# Interface review of a minibinder against a DUF2849 protein

The target is a DUF2849 domain-containing protein from unclassified Candidatus Tokpelaia: MPLKILTANRLIDGRPVWYCADGGWSEEFSDAAVADTPHACTLFELAARQAIASNKVVDATLINVESHNGSFVALRLRERIRANGPTTHRCAENQNIYGEYRVSL

The starting design is an 87-residue minibinder: SNNMLEIDAVKISESGERERFIFDIDEKDVGEENLKDVVKEALLILKKRGQIEDGADVMVKPLSWNRNLVSIRTPKGRKYWYDIVIR

Predicted structure:
């Protein structure tokens, strides 16, 4: 059975968030709880519906992950980008101090 | 599974006219792990379609994990933008 993590966008700011073992949501992918059984996936789906109903998140979905060297990595490139992507105010290491960068085409 | 990224790009002229381009990128055609590689691939596709001039000065401003504002300045001095959303 594939390993899964529950992710969503936080309603108030649209930022990616990941469901944690304590029932909260973190902005850090590495804090995510992993569902490794069908029953755990069902519990995550219930948590997703409850968070949507209470207006905490939108677009809640389970994503596939795999274990790498004691941590987890999302199988889809889209989800790896989402987990490591810039925030509105964050600068990536290879970007200028304003977050903008030039591209050579 | 077939791992495709859908690109929704809106070209914005200096006059404010808009033109929309929707296309897919195969994840295998992108370097791993970063938004920059996805945006570069999207821009390369637009260039191949004749939508970005050779020698253009291209600046990218990331707005979120999936949205980027791109400024284009052509060698002849024209300026336009792309609002690129990854879906």
């Amino acid at each position: 059975m594939p390993l899964k993590i529950l992710t969503a966008n936080r309603l108030i700011d649209g930022r990616p968030v990941w469901y944690c073992a304590d029932g909260g949501w973190s902005e850090e992918f590495s804090d995510a709880a992993v569902a490794d059984t069908p029953h755990a996936c069902t519990l995550f789906e219930l948590a997703a519906r409850q968070a949507i109903a209470s207006n905490k998140v939108v677009d809640a979905t389970l994503i596939n992950v795999e274990s790498h060297n004691g941590s987890f990595v999302a199988l889809r490139l889209r989800e790896r980008i989402r987990a490591n992507g810039p925030t509105t105010h964050r600068c990536a290491e290879n970007q200028n101090i304003y977050g903008e960068y030039r591209v050579s085409l | 599974s077939n791992n495709m990224l859908e690109i929704d790009a809106v070209k914005i002229s200096e006059s404010g006219e808009r033109e929309r381009f929707i296309f897919d990128i195969d994840e295998k055609d992108v370097g791993e792990e970063n938004l920059k590689d996805v945006v570069k691939e999207a821009l390369l596709i637009l260039k191949k379609r004749g939508q970005i001039e050779d020698g253009a000065d291209v600046m990218v401003k990331p707005l979120s994990w999936n949205r980027n504002l791109v400024s284009i300045r052509t060698p002849k001095g024209r300026k336009y933008w792309y609002d690129i959303v990854i879906r």

The site has two main parts. The binder's N-terminus and the region leading into helix 1 meet target R76 to R82, a largely helical stretch rich in arginine. Binder strand 3 pairs with the backbone of target Y101 and V103, while helix 1 covers the target's terminal L105.

All structures and binding effects described here are computed, and none has been measured. Each step modifies the reference, meaning the best design so far, and is compared with it.

## Strand 3

Step 1 makes M59F, where the methionine lies against target E100, Y101 and R102. Predicted binding is about the same, and the reference stays. The phenylalanine keeps E100 and R102 but loses Y101, so a ring appears to offer no advantage.

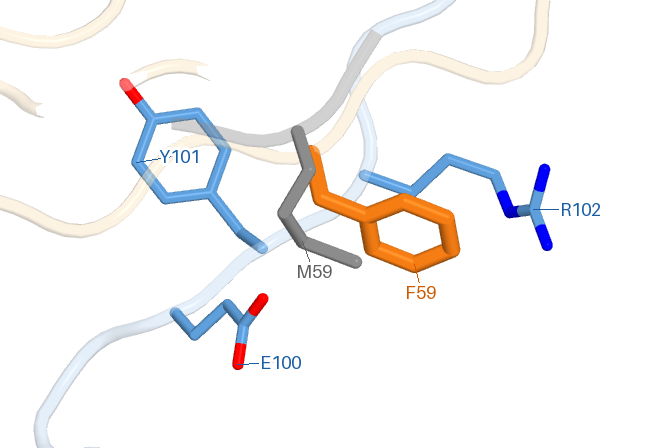
M59F beside target E100, Y101 and R102, with the old side chain gray, the new one orange and target residues blue. These views use one predicted model apiece and draw its polar contacts as dashes; the description keeps to bonds found in a majority of the models.

Step 2, S64H, replaces a serine that only grazes target P86. The modelled interaction is essentially unchanged, and serine remains. Histidine makes the same marginal contact, suggesting that this position is peripheral.

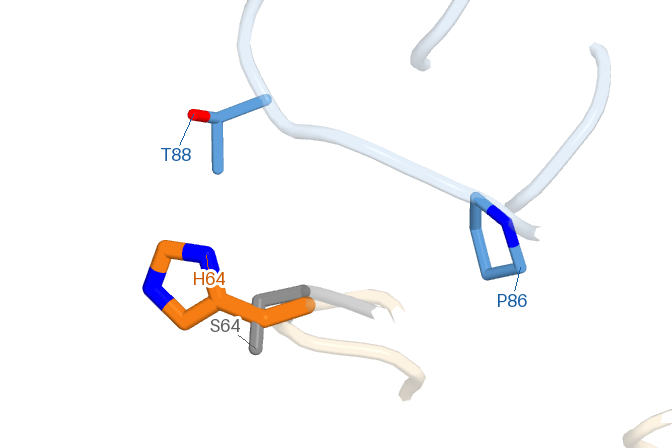
S64H near target P86 and T88.

## Charged positions along the interface

Step 3 combines E27D+E33G+D57E. Binder E27 forms a salt bridge with target R76 and a hydrogen bond to the L77 backbone, E33 skims target L77 and R80, and D57 pairs with target R102. Predicted binding holds level, and the set is dropped. D27 keeps the backbone bond without the salt bridge, G33 stays marginal and E57 still reaches R102. A new bridge from binder E32 to target R80 may offset the lost one.

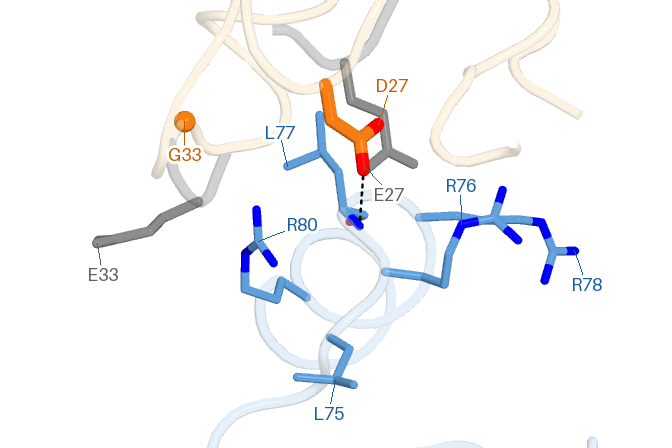
E27D and E33G near target R76, L77 and R80.

Step 4 is K61Q, at a lysine resting against target E100. There is no clear predicted gain or loss, so lysine stays. The glutamine contacts target Q95 instead, apparently an even trade.

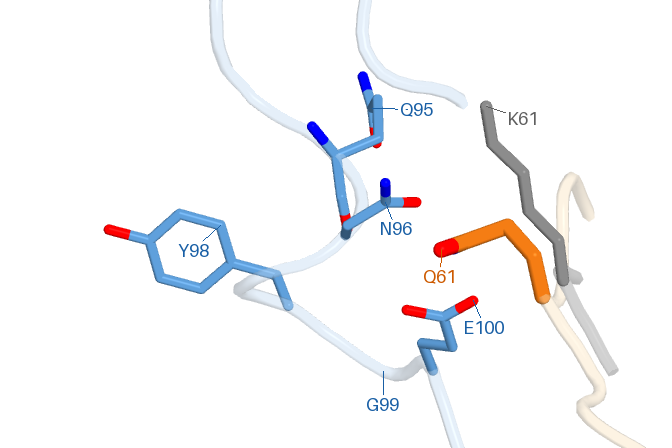
K61Q with target Q95, Y98 and E100.

## The binder's N-terminus

Step 5, N3S, changes an asparagine that touches and hydrogen-bonds to target R76. Predicted binding is similar, and the reference stands. Serine scarcely reaches R76, which implies that the hydrogen bond contributes little.

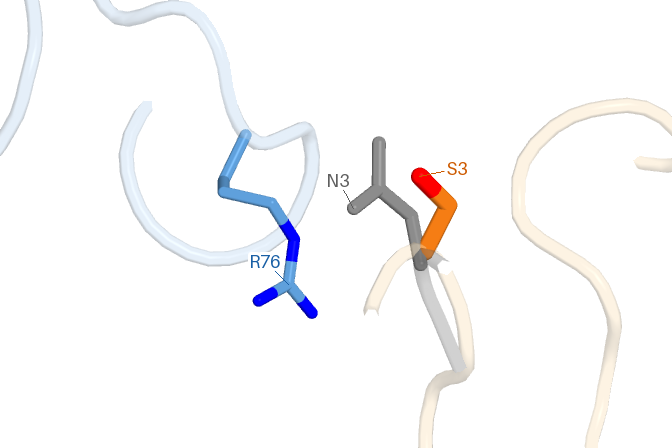
N3S beside target R76.

Step 6 makes N3H+L5V+E33F, where N3 bonds to target R76, L5 leans on target R78 and E33 brushes target L77 and R80. The modelled interaction stays about as strong, and nothing is kept. V5 contacts target L77, R78 and I81, but H3 hardly touches the target and F33 has no stable partner. Binder E27 switches from target R76 to R80, and these shifts may cancel out.

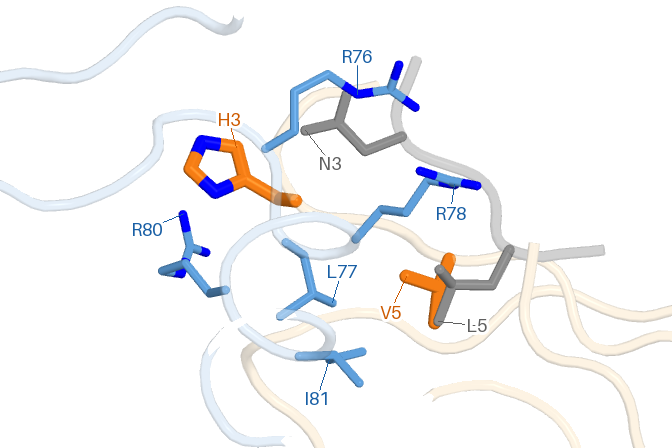
L5V and N3H near target R76, L77, R78 and I81.

Step 7 tries N3E, again replacing the asparagine bonded to target R76. Predicted binding is largely unaffected, and N3 remains. Glutamate forms a salt bridge with R76, but a charge pair near a chain end may be too exposed to add much.

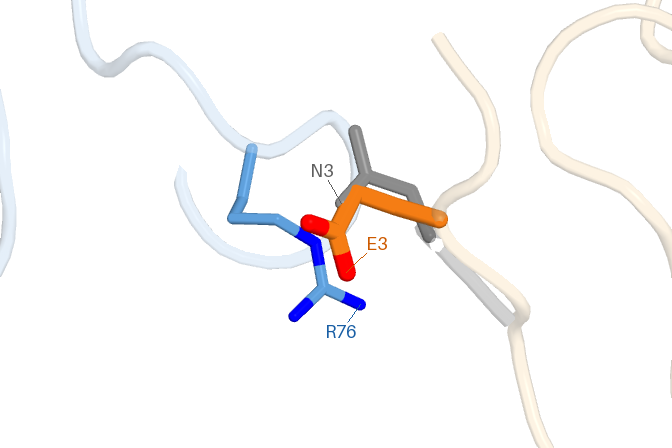
N3E beside target R76.

## Strand 3 beside target Y101

Step 8, P62E, replaces a proline that sits against target Y101. The substitution is predicted to strengthen binding and enters the reference. E62 makes a backbone-to-backbone hydrogen bond with target G99, bonds to target T87 and its backbone, and contacts Y98 and Y101. Proline lacks a backbone NH, so replacing it probably extends the strand pairing, while the carboxylate supplies further acceptors. Elsewhere, binder E27 now pairs with target R80 instead of R76, and binder E33 also engages R80.

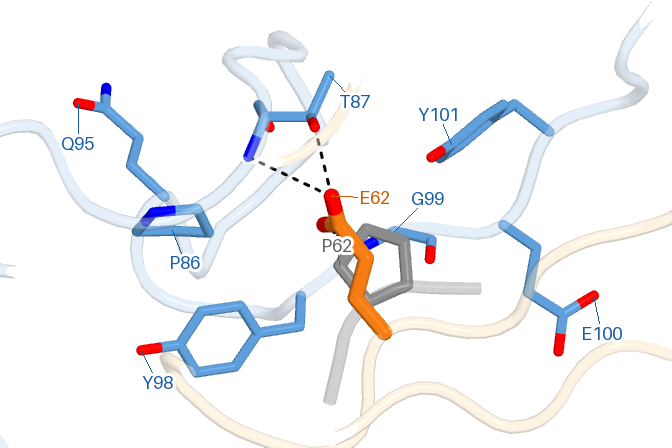
P62E among target T87, Y98, G99 and Y101.

## The loops and the start of helix 1

Step 9 combines N3F+N34P+K36V. N3 and N34 lightly touch target L77 and I81 respectively, while K36 contacts target T87 and Y101 and bonds to T87 through its own backbone. Predicted binding is weaker, and the reference is retained. F3 lies against target R76, P34 has no lasting contact and V36 only skims target P86 and T87. Proline may distort the entry to helix 1, though its effect is not isolated.

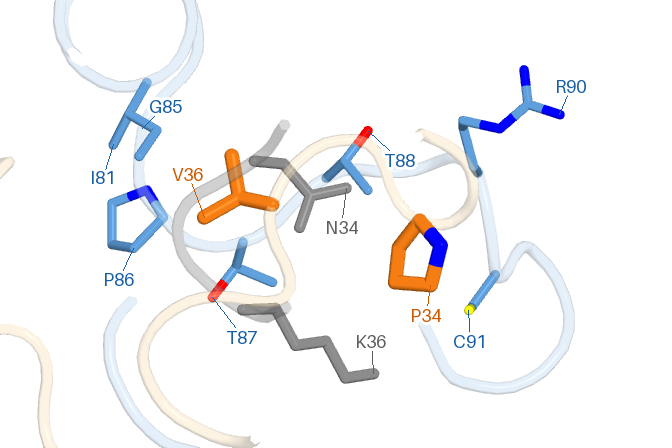
K36V and N34P near target I81, P86 and T87, with the old binder laid onto the new pose.

Step 10, E27F, changes the glutamate that contacts target L77 and pairs with R80. This is predicted to diminish binding and is discarded. F27 finds no steady partner, and the binder shifts, picking up contacts at target L11, I52 and N55. Since aspartate is tolerated in step 3, an acid here probably helps to hold the pose.

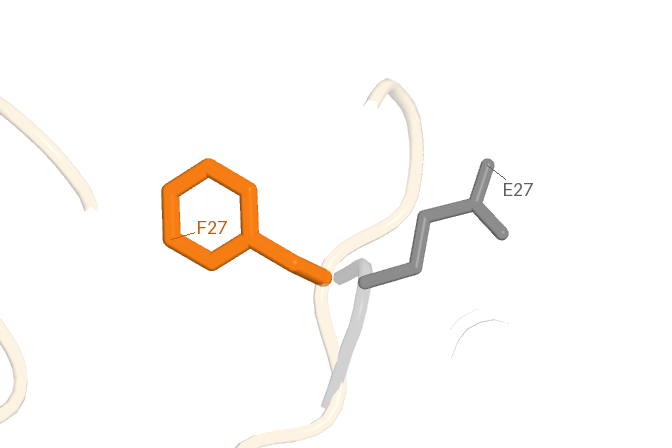
E27F with the old binder laid onto the new pose and no target residue close enough to draw.

Step 11 is E33R. The glutamate contacts target L77, forms a salt bridge with R80 and bonds through its backbone to target N84. The result is a predicted loss, so E33 stays. Arginine keeps the L77 contact but places positive charge beside R80, probably turning attraction into repulsion. The earlier tolerance of glycine and phenylalanine comes from a reference in which this position is hardly engaged.

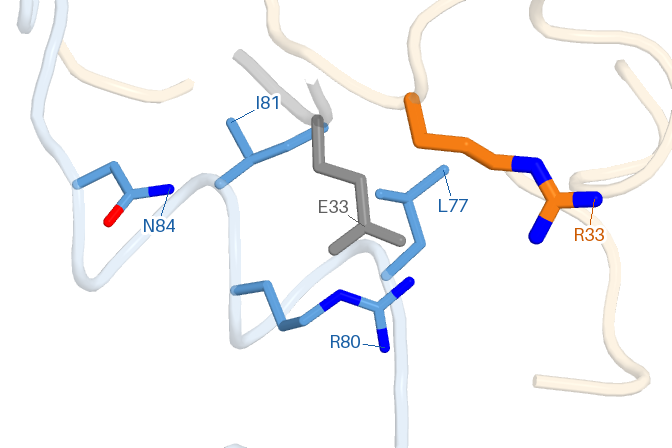
E33R facing target L77, R80 and N84.

Step 12 makes N3F+K36V+N68A. N3 grazes target L77, K36 engages target T87 and Y101, and N68 in strand 4 has no consistent target contact. The modelled interaction gets stronger, and all three are carried forward. F3 rests on target L75 and R76, V36 contacts Y101, and A68 stays off the interface. Binder E27 regains its bonds to target R76 and L77, as it also does in step 9. The contrast with that step suggests that N34P hurts, N68A helps indirectly, or both, so no single substitution earns the credit.

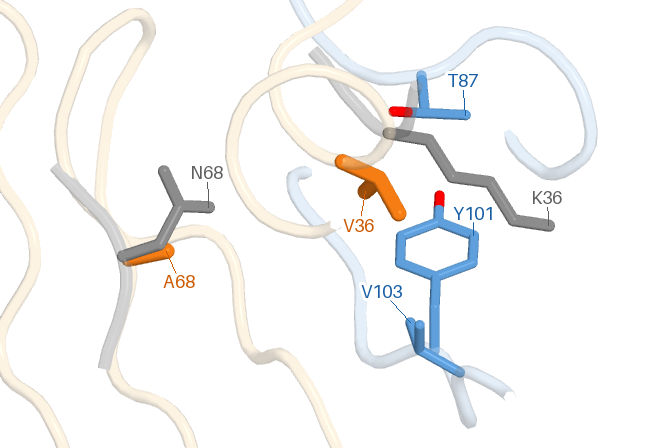
K36V and N68A with target T87, Y101 and V103.

Step 13, E33D, shortens the acid that engages target L77, R80 and N84. It is predicted to boost binding and joins the reference. Aspartate makes the same contacts, so these alone do not explain the gain. A shorter side chain may give up less flexibility in forming the salt bridge.

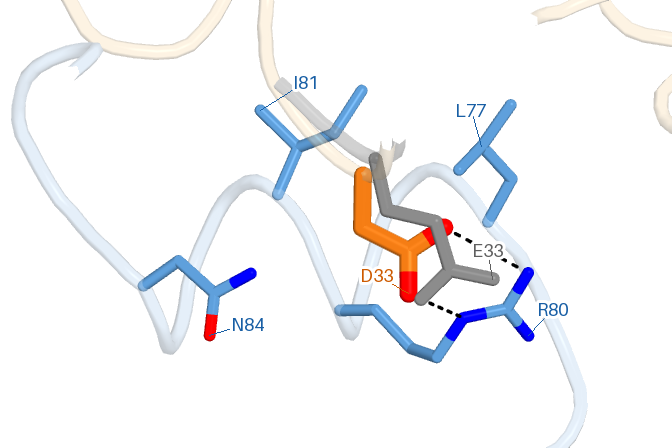
E33D facing target L77, R80 and N84.

## Position 61 and helix 1

Step 14 makes K61R at the lysine touching target E100. Predicted binding is about equal, and lysine is kept. Arginine forms a salt bridge with E100, but together with K61Q this suggests that little depends on a positive charge here.

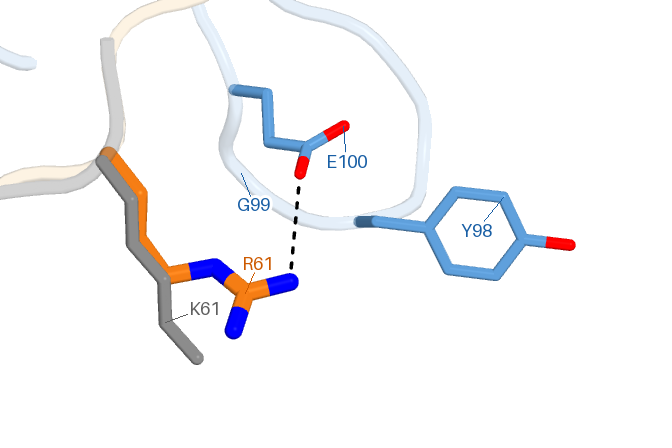
K61R beside target Y98, G99 and E100.

Step 15 combines L35N+L44V+K61E. L35 has only glancing contact with target I81 and T87, L44 rests on target L105, and K61 touches target E100. Predicted binding is much weaker, and the set is rejected. N35 contacts target I81 and P86, V44 and E61 nearly lose their partners, and binder D33 loses its bond to target N84. A polar residue at 35, thinner cover for L105 and an acid near E100 could each contribute.

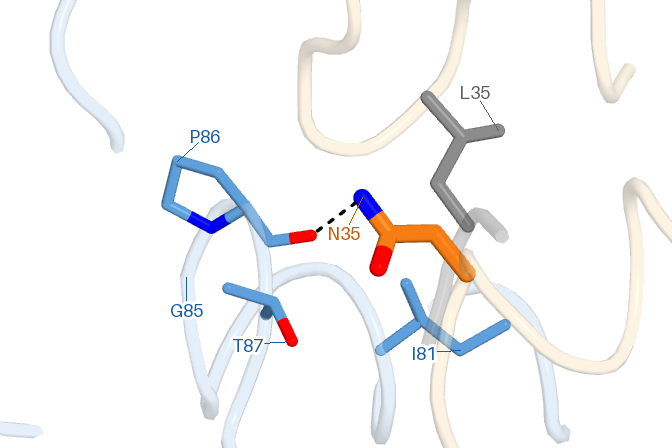
L35N near target I81, P86 and T87.

Step 16, L35Y, changes only that leucine at the fringe of target I81 and T87. The predicted loss is large, and leucine stays. Tyrosine touches the same residues just as lightly, so the contacts offer no explanation. Leucine may instead matter for the binder's own packing at the start of helix 1, which would also fit step 15.

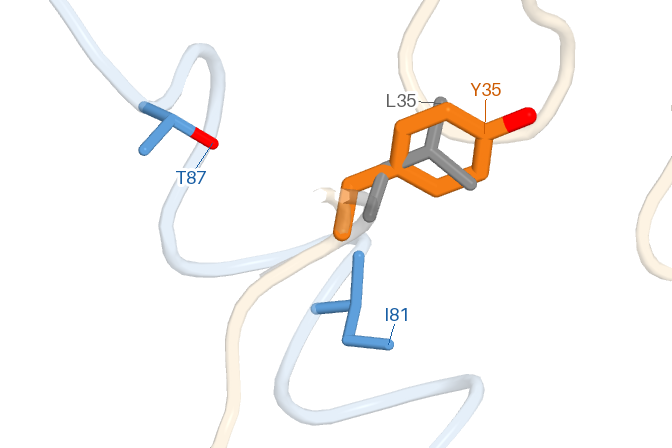
L35Y near target I81 and T87.

## The whole interface

The best design carries N3F+E33D+K36V+P62E+N68A, and its predicted binding is far stronger than that of the starting design, with a confidently modelled interface.

Its sequence is: SNFMLEIDAVKISESGERERFIFDIDEKDVGEDNLVDVVKEALLILKKRGQIEDGADVMVKELSWNRALVSIRTPKGRKYWYDIVIR

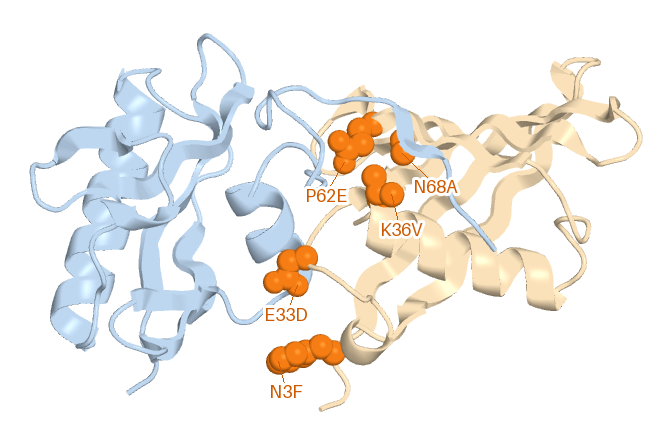
The final complex, with the target pale blue, the binder pale orange and side chains that differ from the start as orange spheres.

Along the target's C-terminal stretch, the predictions favor backbone pairing from binder V58, V60 and E62 to target V103, Y101 and G99, with glutamate at 62 also bonding to target T87. Binder L43, L44 and I52 give target L105 a hydrophobic surround, though none is tested alone.

At the target helix, they favor an acid at binder position 27 near target R76 and aspartate at 33 against target R80. Phenylalanine at 3, valine at 36 and alanine at 68 are supported only as a group. Leucine at 35 is worth keeping despite its faint target contact, whereas extra salt bridges from 3 or 61 bring no clear predicted benefit.

The predictions argue against proline at 62, phenylalanine at 27, arginine at 33 and tyrosine at 35. N34P, L35N, L44V and K61E also merit caution, although each is seen only in combination.